# Shaping a nanobody against a DUF2325 protein

The target is a DUF2325 domain-containing protein from Myxococcota.

Target sequence: MRITWIGGLDRNQAQLERMALQAGHHLEFHTGNTGGRGAAELRAAIERADLVIVLTDVNSHGGVLLAKKLCQKLGRAAFMARRCGASRFQQLLDALAQRESRYLATG

Starting nanobody, numbered sequentially along the chain: QLQLVESGGGLVQAGGSMRLSCAASGTISFPEMGWHRQAPGKQRELVAKIFVRRTSYDDSVKGRFTISRDNTKNTVYLQMNSLKVEDTAVYYCAAYDLENLGSGYWGQGTQVTVSS

All structures and binding outcomes here are computed predictions, not measurements.

## 1. V52I and R53G

Two substitutions in the nanobody's CDR2 loop enlarge Val52 and remove the charged side chain of Arg53. Neither residue has known partners, because the starting design cannot be placed reliably on the target. Computed binding stays about level and the placement remains uncertain, so the starting design is kept.

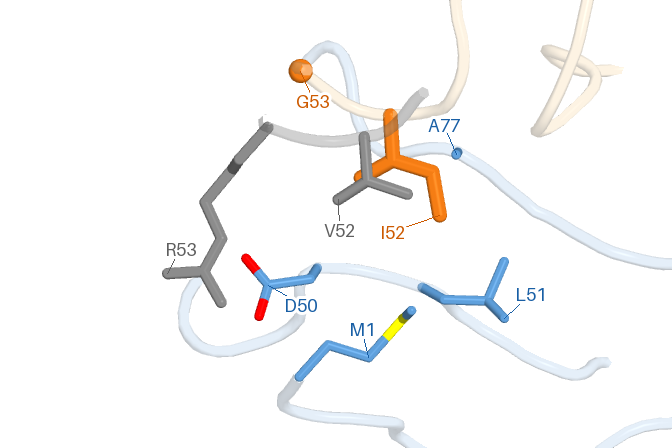
V52I and R53G near target Met1, Asp50, Leu51 and Ala77, with old side chains gray, new ones orange and target residues blue. Throughout, dashed lines are the polar contacts of just the one model drawn; the text counts only contacts that most of the models share.

## 2. K49V and L98I

Lys49 in CDR2 loses its charge and Leu98 in CDR3 becomes its isomer, again with no established contacts beforehand. The design scores about the same as the start. It still has no dependable pose and is set aside.

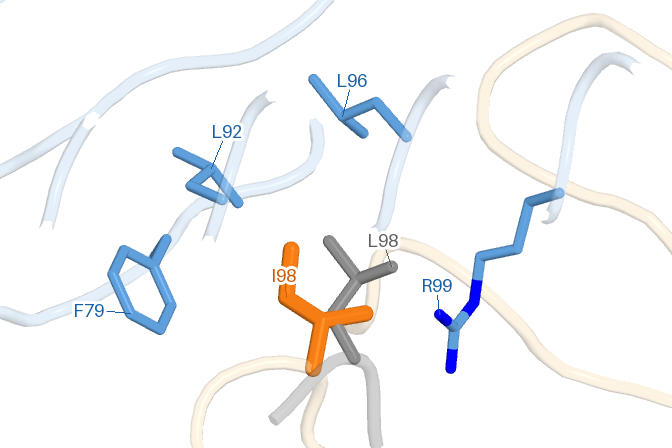
L98I near target Phe79, Leu92, Leu96 and Arg99.

## 3. T27K

Thr27 in CDR1, whose partners are unknown, becomes a long, positive lysine. Predicted binding hardly moves, and threonine stays. The lysine only grazes target Gln72, probably too lightly to matter.

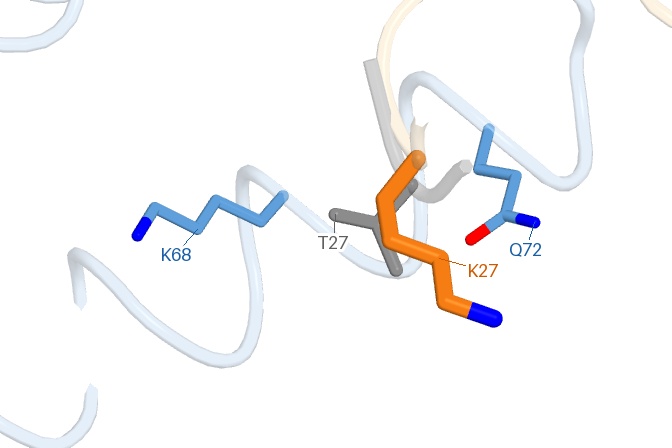
T27K beside target Lys68 and Gln72.

## 4. R54I

Arg54 in CDR2, also without assigned contacts, gives way to hydrophobic isoleucine. The design is expected to bind much like the start. Ile54 rests against target Glu100 and Tyr103, but this brings no clear benefit and is not carried forward.

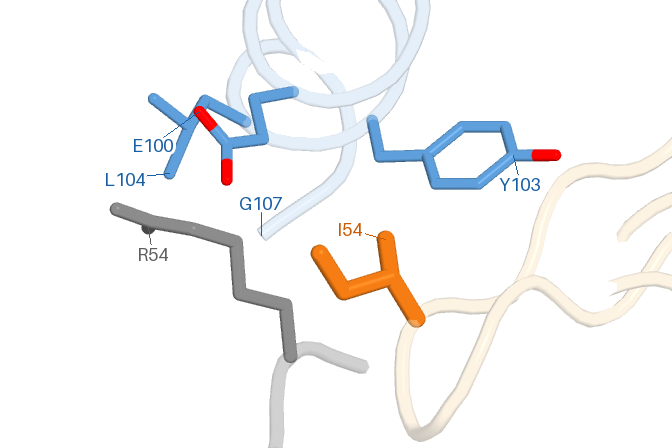
R54I near target Glu100, Tyr103, Leu104 and Gly107.

## 5. S56Y

An aromatic ring replaces the small side chain of CDR2 Ser56, which has no known partner. Computed binding is essentially unchanged. Tyr56 lies against target Tyr103, yet the starting design remains the best so far.

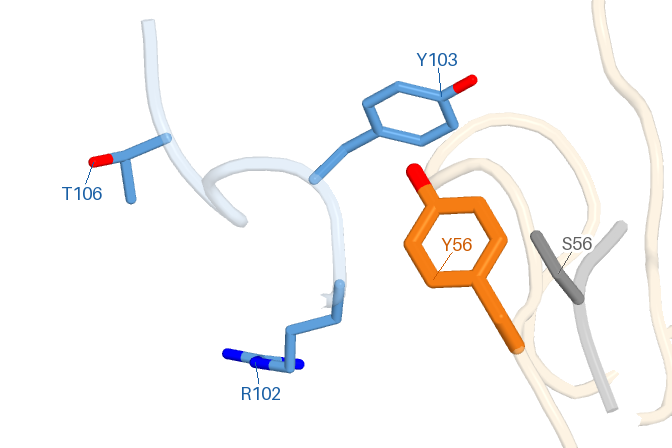
S56Y near target Arg102, Tyr103 and Thr106.

## 6. S56H

The same serine now becomes histidine, a smaller, more polar ring than tyrosine. This design scores level with the start and cannot be positioned reliably. Serine stays.

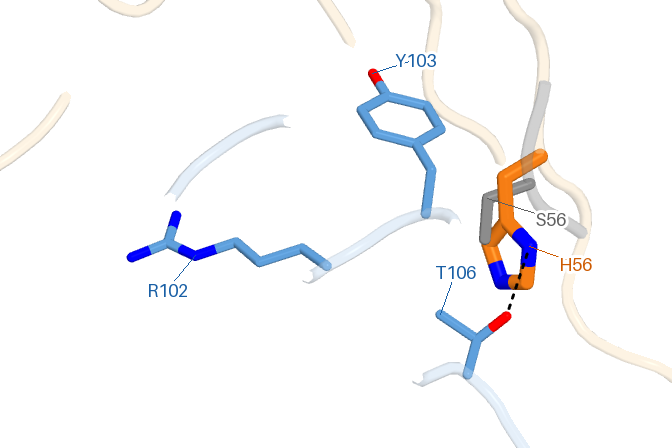
S56H near target Arg102, Tyr103 and Thr106.

## 7. S103N

The nanobody's Ser103, a CDR3 residue with no established contacts, trades its hydroxyl for an amide. Predicted binding holds steady, and the substitution is dropped. Asn103 makes no consistent contact with the target, which may be why it matters so little.

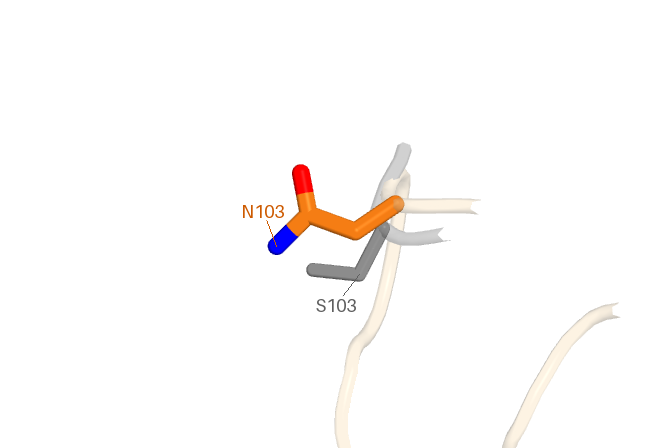
S103N, with the old nanobody overlaid on the new pose and no target residue near enough to draw.

## 8. F30G

Phe30 in CDR1, its partners likewise unknown, loses its whole side chain. Computed binding goes up, making this the best design so far.

Gly30 only brushes target Ala77 and Ala78, so its own contacts hardly explain the gain. Removing the ring may let the loop approach the target, or glycine may allow a backbone shape that larger residues resist.

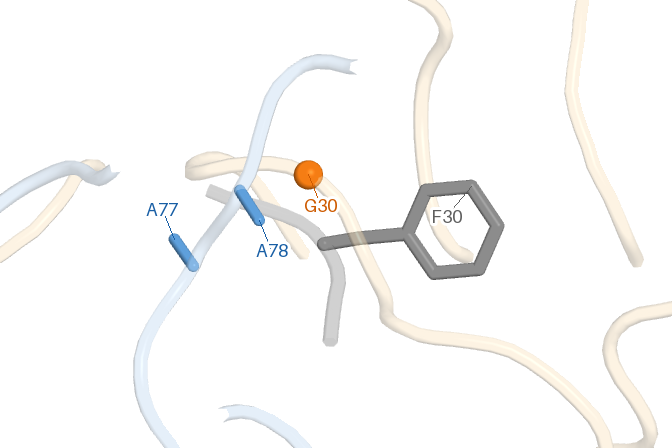
F30G beside target Ala77 and Ala78.

## 9. L98I

With Gly30 in place, CDR3 Leu98 sits against Leu92 and Leu96 on a target helix. Changing it to isoleucine moves its branch closer to the backbone. The result is expected to be a stronger binder, and L98I is carried forward.

Ile98 keeps target Leu96 and trades Leu92 for Phe79, Ala95 and Arg99, while nanobody Leu101 loses contact with target Arg99. The new shape seems to suit the largely hydrophobic surface between strand and helix. The same substitution brought no gain in design 2, perhaps because Phe30 was still present or because K49V offset it.

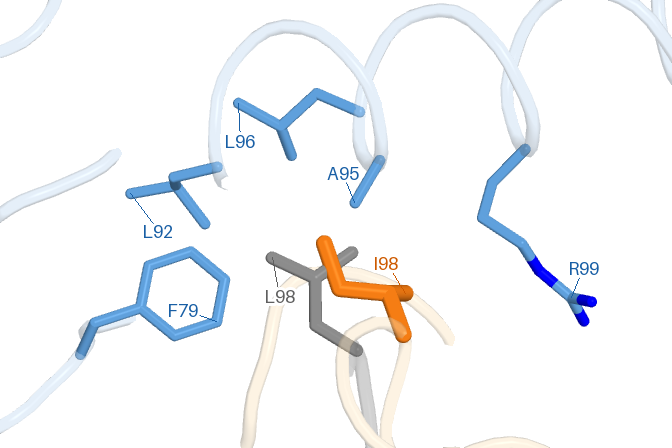
L98I among target Phe79, Leu92, Ala95, Leu96 and Arg99.

## 10. P31E

Pro31 in CDR1 nestles against Leu51 and Phe79 on the target's strands. With glutamate in its place, the design scores far below the best so far and loses its reliable pose. A charge is probably costly on this greasy patch, and the loop may also miss proline's rigidity.

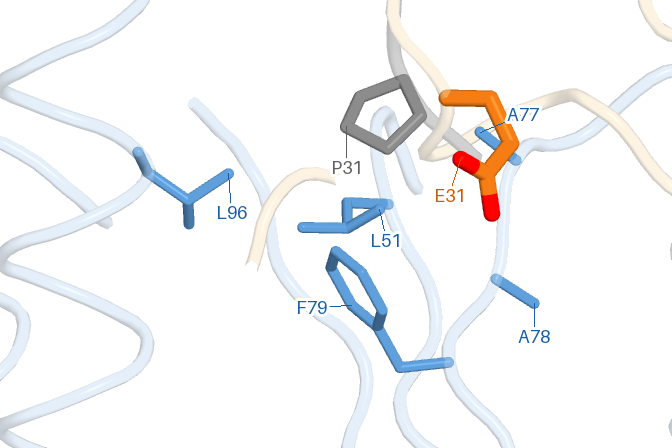
P31E overlaid on the earlier pose, near target Leu51, Ala77, Ala78, Phe79 and Leu96.

## 11. G30L

Leucine replaces nanobody Gly30, which lightly touches target Ala77 and Ala78. Computed binding goes down sharply, so glycine stays.

Leu30 makes no more of those alanines than glycine does. Nanobody Ile28 leaves target Cys71, framework Asn71 moves its hydrogen bond from target Arg76 to Gly75, and nanobody Glu32 meets target Arg99. Since both leucine and phenylalanine trail glycine, this position appears to need little bulk or a flexible backbone.

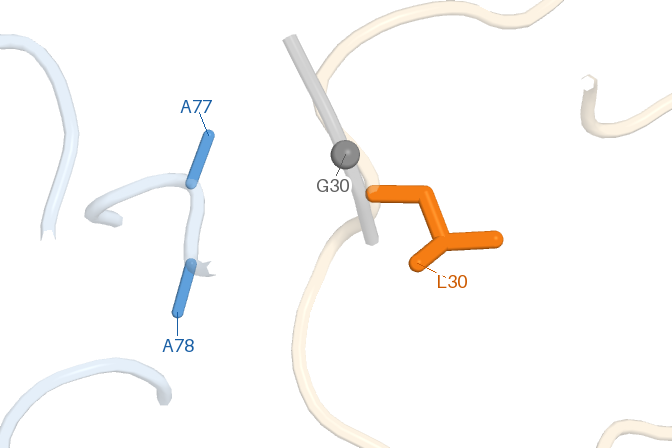
G30L beside target Ala77 and Ala78.

## 12. I50M

Ile50 in CDR2, which just reaches target Tyr103, becomes the longer, more flexible methionine. The design is expected to be a weaker binder and is not kept.

Met50 finds no lasting partner, and the nanobody shifts. Its Ile28 loses target Cys71 and Ala78, its Glu32 loses a hydrogen bond to target Tyr103, and its Arg53 nears the like-charged target Arg76. These costs may outweigh new contacts from nanobody Thr27 and Leu46 to target Gln72 and Tyr103, respectively.

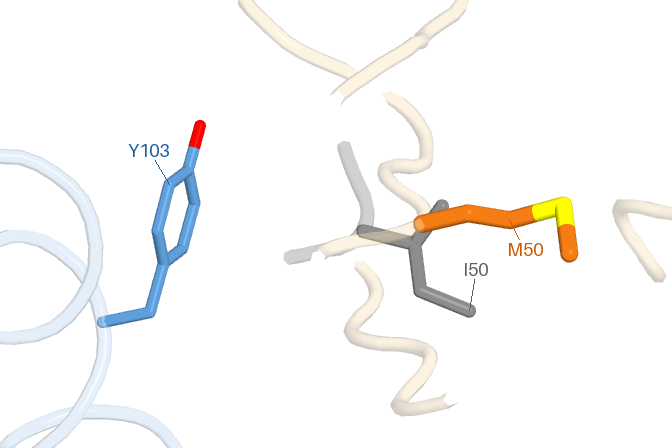
I50M near target Tyr103.

## 13. F51I and S56T

In CDR2, Phe51 lies across target Leu96, Arg99, Glu100 and Tyr103, while Ser56 touches target Tyr103 and hydrogen-bonds to Thr106. They become isoleucine and threonine. Predicted binding falls steeply, no trustworthy pose remains, and both substitutions are dropped.

Losing a broad ring against the helix is a plausible cause, but the two changes cannot be separated.

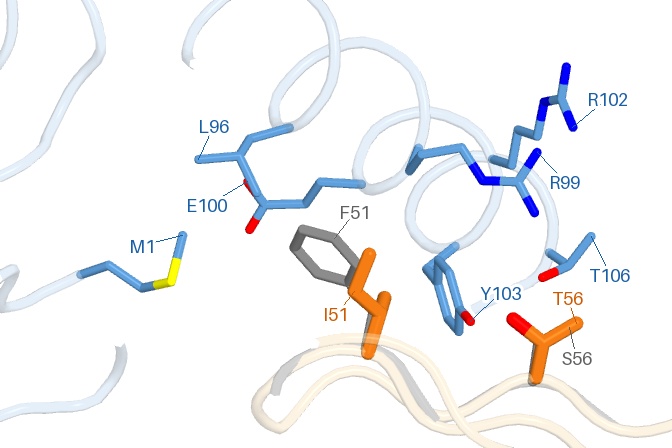
F51I and S56T overlaid on the earlier pose, near target Leu96, Arg99, Glu100, Tyr103 and Thr106.

## 14. T55P and I98F

Thr55 in CDR2, which skims target Tyr103, becomes proline. Ile98 in CDR3, seated on target Phe79, Ala95, Leu96 and Arg99, becomes phenylalanine. This design scores far above the best so far and takes its place.

Phe98 keeps the same partners and may fill the space between them more fully. Pro55 has no stable target contact but could stiffen its loop. The pose also shifts: nanobody Glu32 moves from target Tyr103 to Arg99, and nanobody Lys49 hydrogen-bonds to that arginine's backbone. In CDR1, Thr27 gains target Gln72 as Ile28 releases target Cys71. Neither substitution can be credited alone.

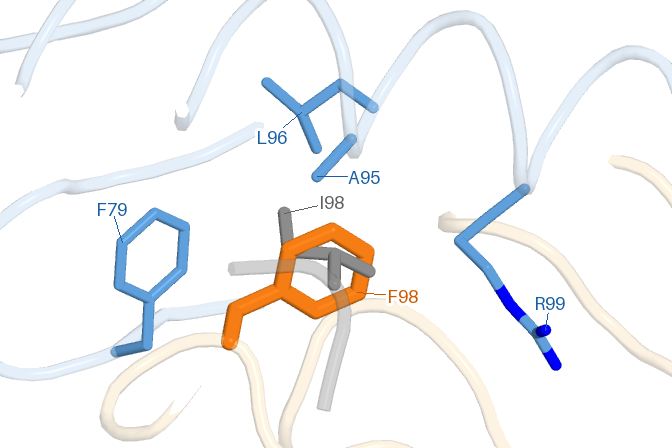
I98F among target Phe79, Ala95, Leu96 and Arg99, with the old nanobody overlaid on the new pose.

## 15. I28P

Proline replaces CDR1 Ile28, which leans on target Lys68 and Ala78. Computed binding goes down, and isoleucine is retained.

Pro28 keeps both partners and adds target Met80. However, nanobody Thr27, Val52 and Arg53 lose their packing against target Gln72, Met1 and Asp50, respectively. A constrained backbone here may disturb how both CDR1 and CDR2 sit.

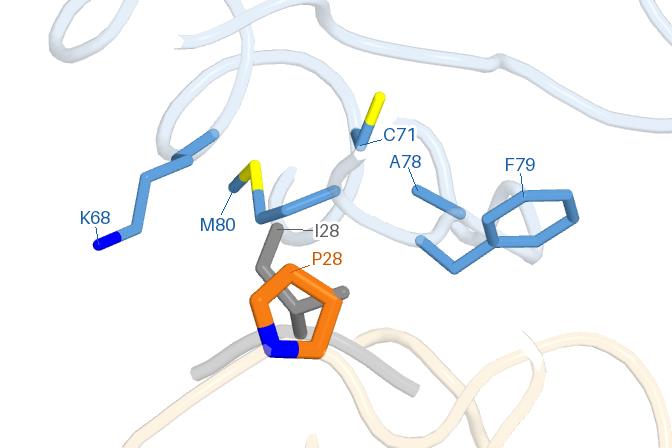
I28P near target Lys68, Cys71, Ala78, Phe79 and Met80.

## 16. T27L

Nanobody Thr27, now resting on target Gln72, becomes leucine. The design scores on a par with the best so far, which stays unchanged. Leu27 reaches target Lys68 as well as Gln72. Together with the earlier lysine, this suggests a tolerant position where extra contact adds little.

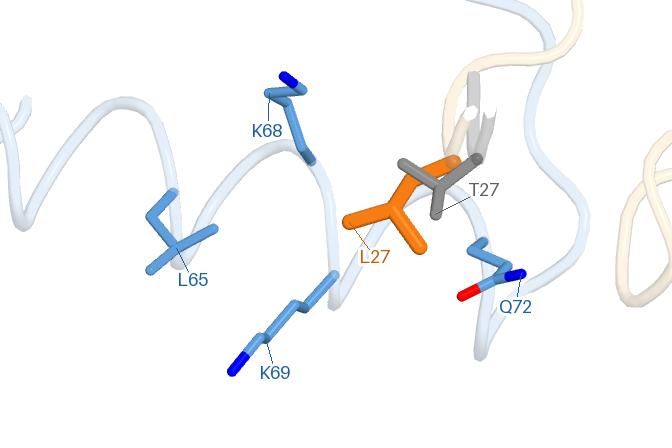
T27L near target Leu65, Lys68, Lys69 and Gln72.

## 17. P31M

Nanobody Pro31, still against target Leu51 and Phe79, becomes hydrophobic methionine. The design is expected to be a much weaker binder, and its placement becomes uncertain. Charge alone therefore seems unlikely to explain the glutamate result. Both variants point to a need for proline's compact ring or restrained backbone.

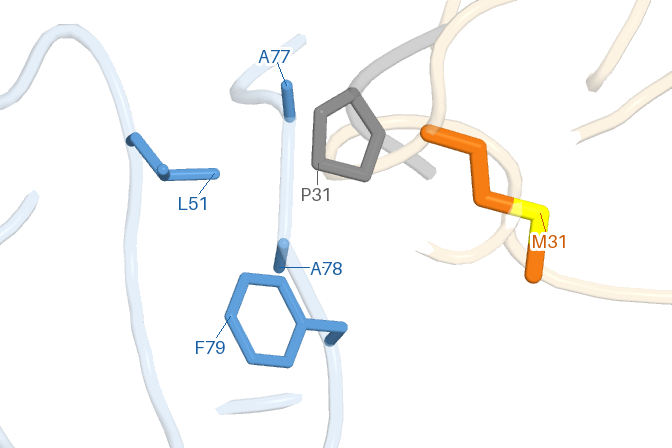
P31M overlaid on the earlier pose, near target Leu51, Ala77, Ala78 and Phe79.

## What this target wants from a binder

The best design overall is design 14, which carries F30G, T55P and L98F relative to the start. It has a confidently predicted interface and is expected to be a far stronger binder than the starting nanobody.

Final sequence: QLQLVESGGGLVQAGGSMRLSCAASGTISGPEMGWHRQAPGKQRELVAKIFVRRPSYDDSVKGRFTISRDNTKNTVYLQMNSLKVEDTAVYYCAAYDFENLGSGYWGQGTQVTVSS

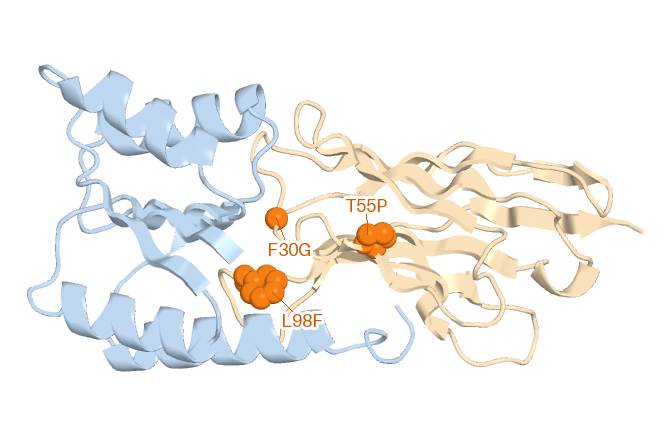
The final complex, with the target pale blue, the nanobody pale orange and side chains that differ from the start as orange spheres.

The predictions favor covering the hydrophobic surface around target Leu51, Phe79 and Leu96. Nanobody Pro31 sits on the strands, Phe98 bridges strand and helix, and Phe51 spans target Met1, Leu96, Arg99 and Glu100. Nanobody Leu101 extends this coverage to target Gln91, Leu92 and Ala95. Aromatic rings at nanobody positions 51 and 98 look favorable, though the evidence for each comes from paired substitutions.

In CDR1, the predictions favor Ile28, Gly30 and Pro31, a stretch in which Ser29 makes a backbone-to-backbone hydrogen bond with target Ala78. Around the hydrophobic center, nanobody Glu32, Arg53 and Arg54 form modelled salt bridges with target Arg99, Asp50 and Glu100, respectively, although no design establishes their individual worth. Framework Asn71 and Thr72 add hydrogen bonds to target Gly75 and Gln72.

On the nanobody, the predictions argue against bulk at position 30, replacing Pro31, proline at 28, methionine at 50, and pairing F51I with S56T. Larger side chains at 27 offer no computed gain. Loop shape and fit on the hydrophobic surface appear to matter more than added contact at its edges.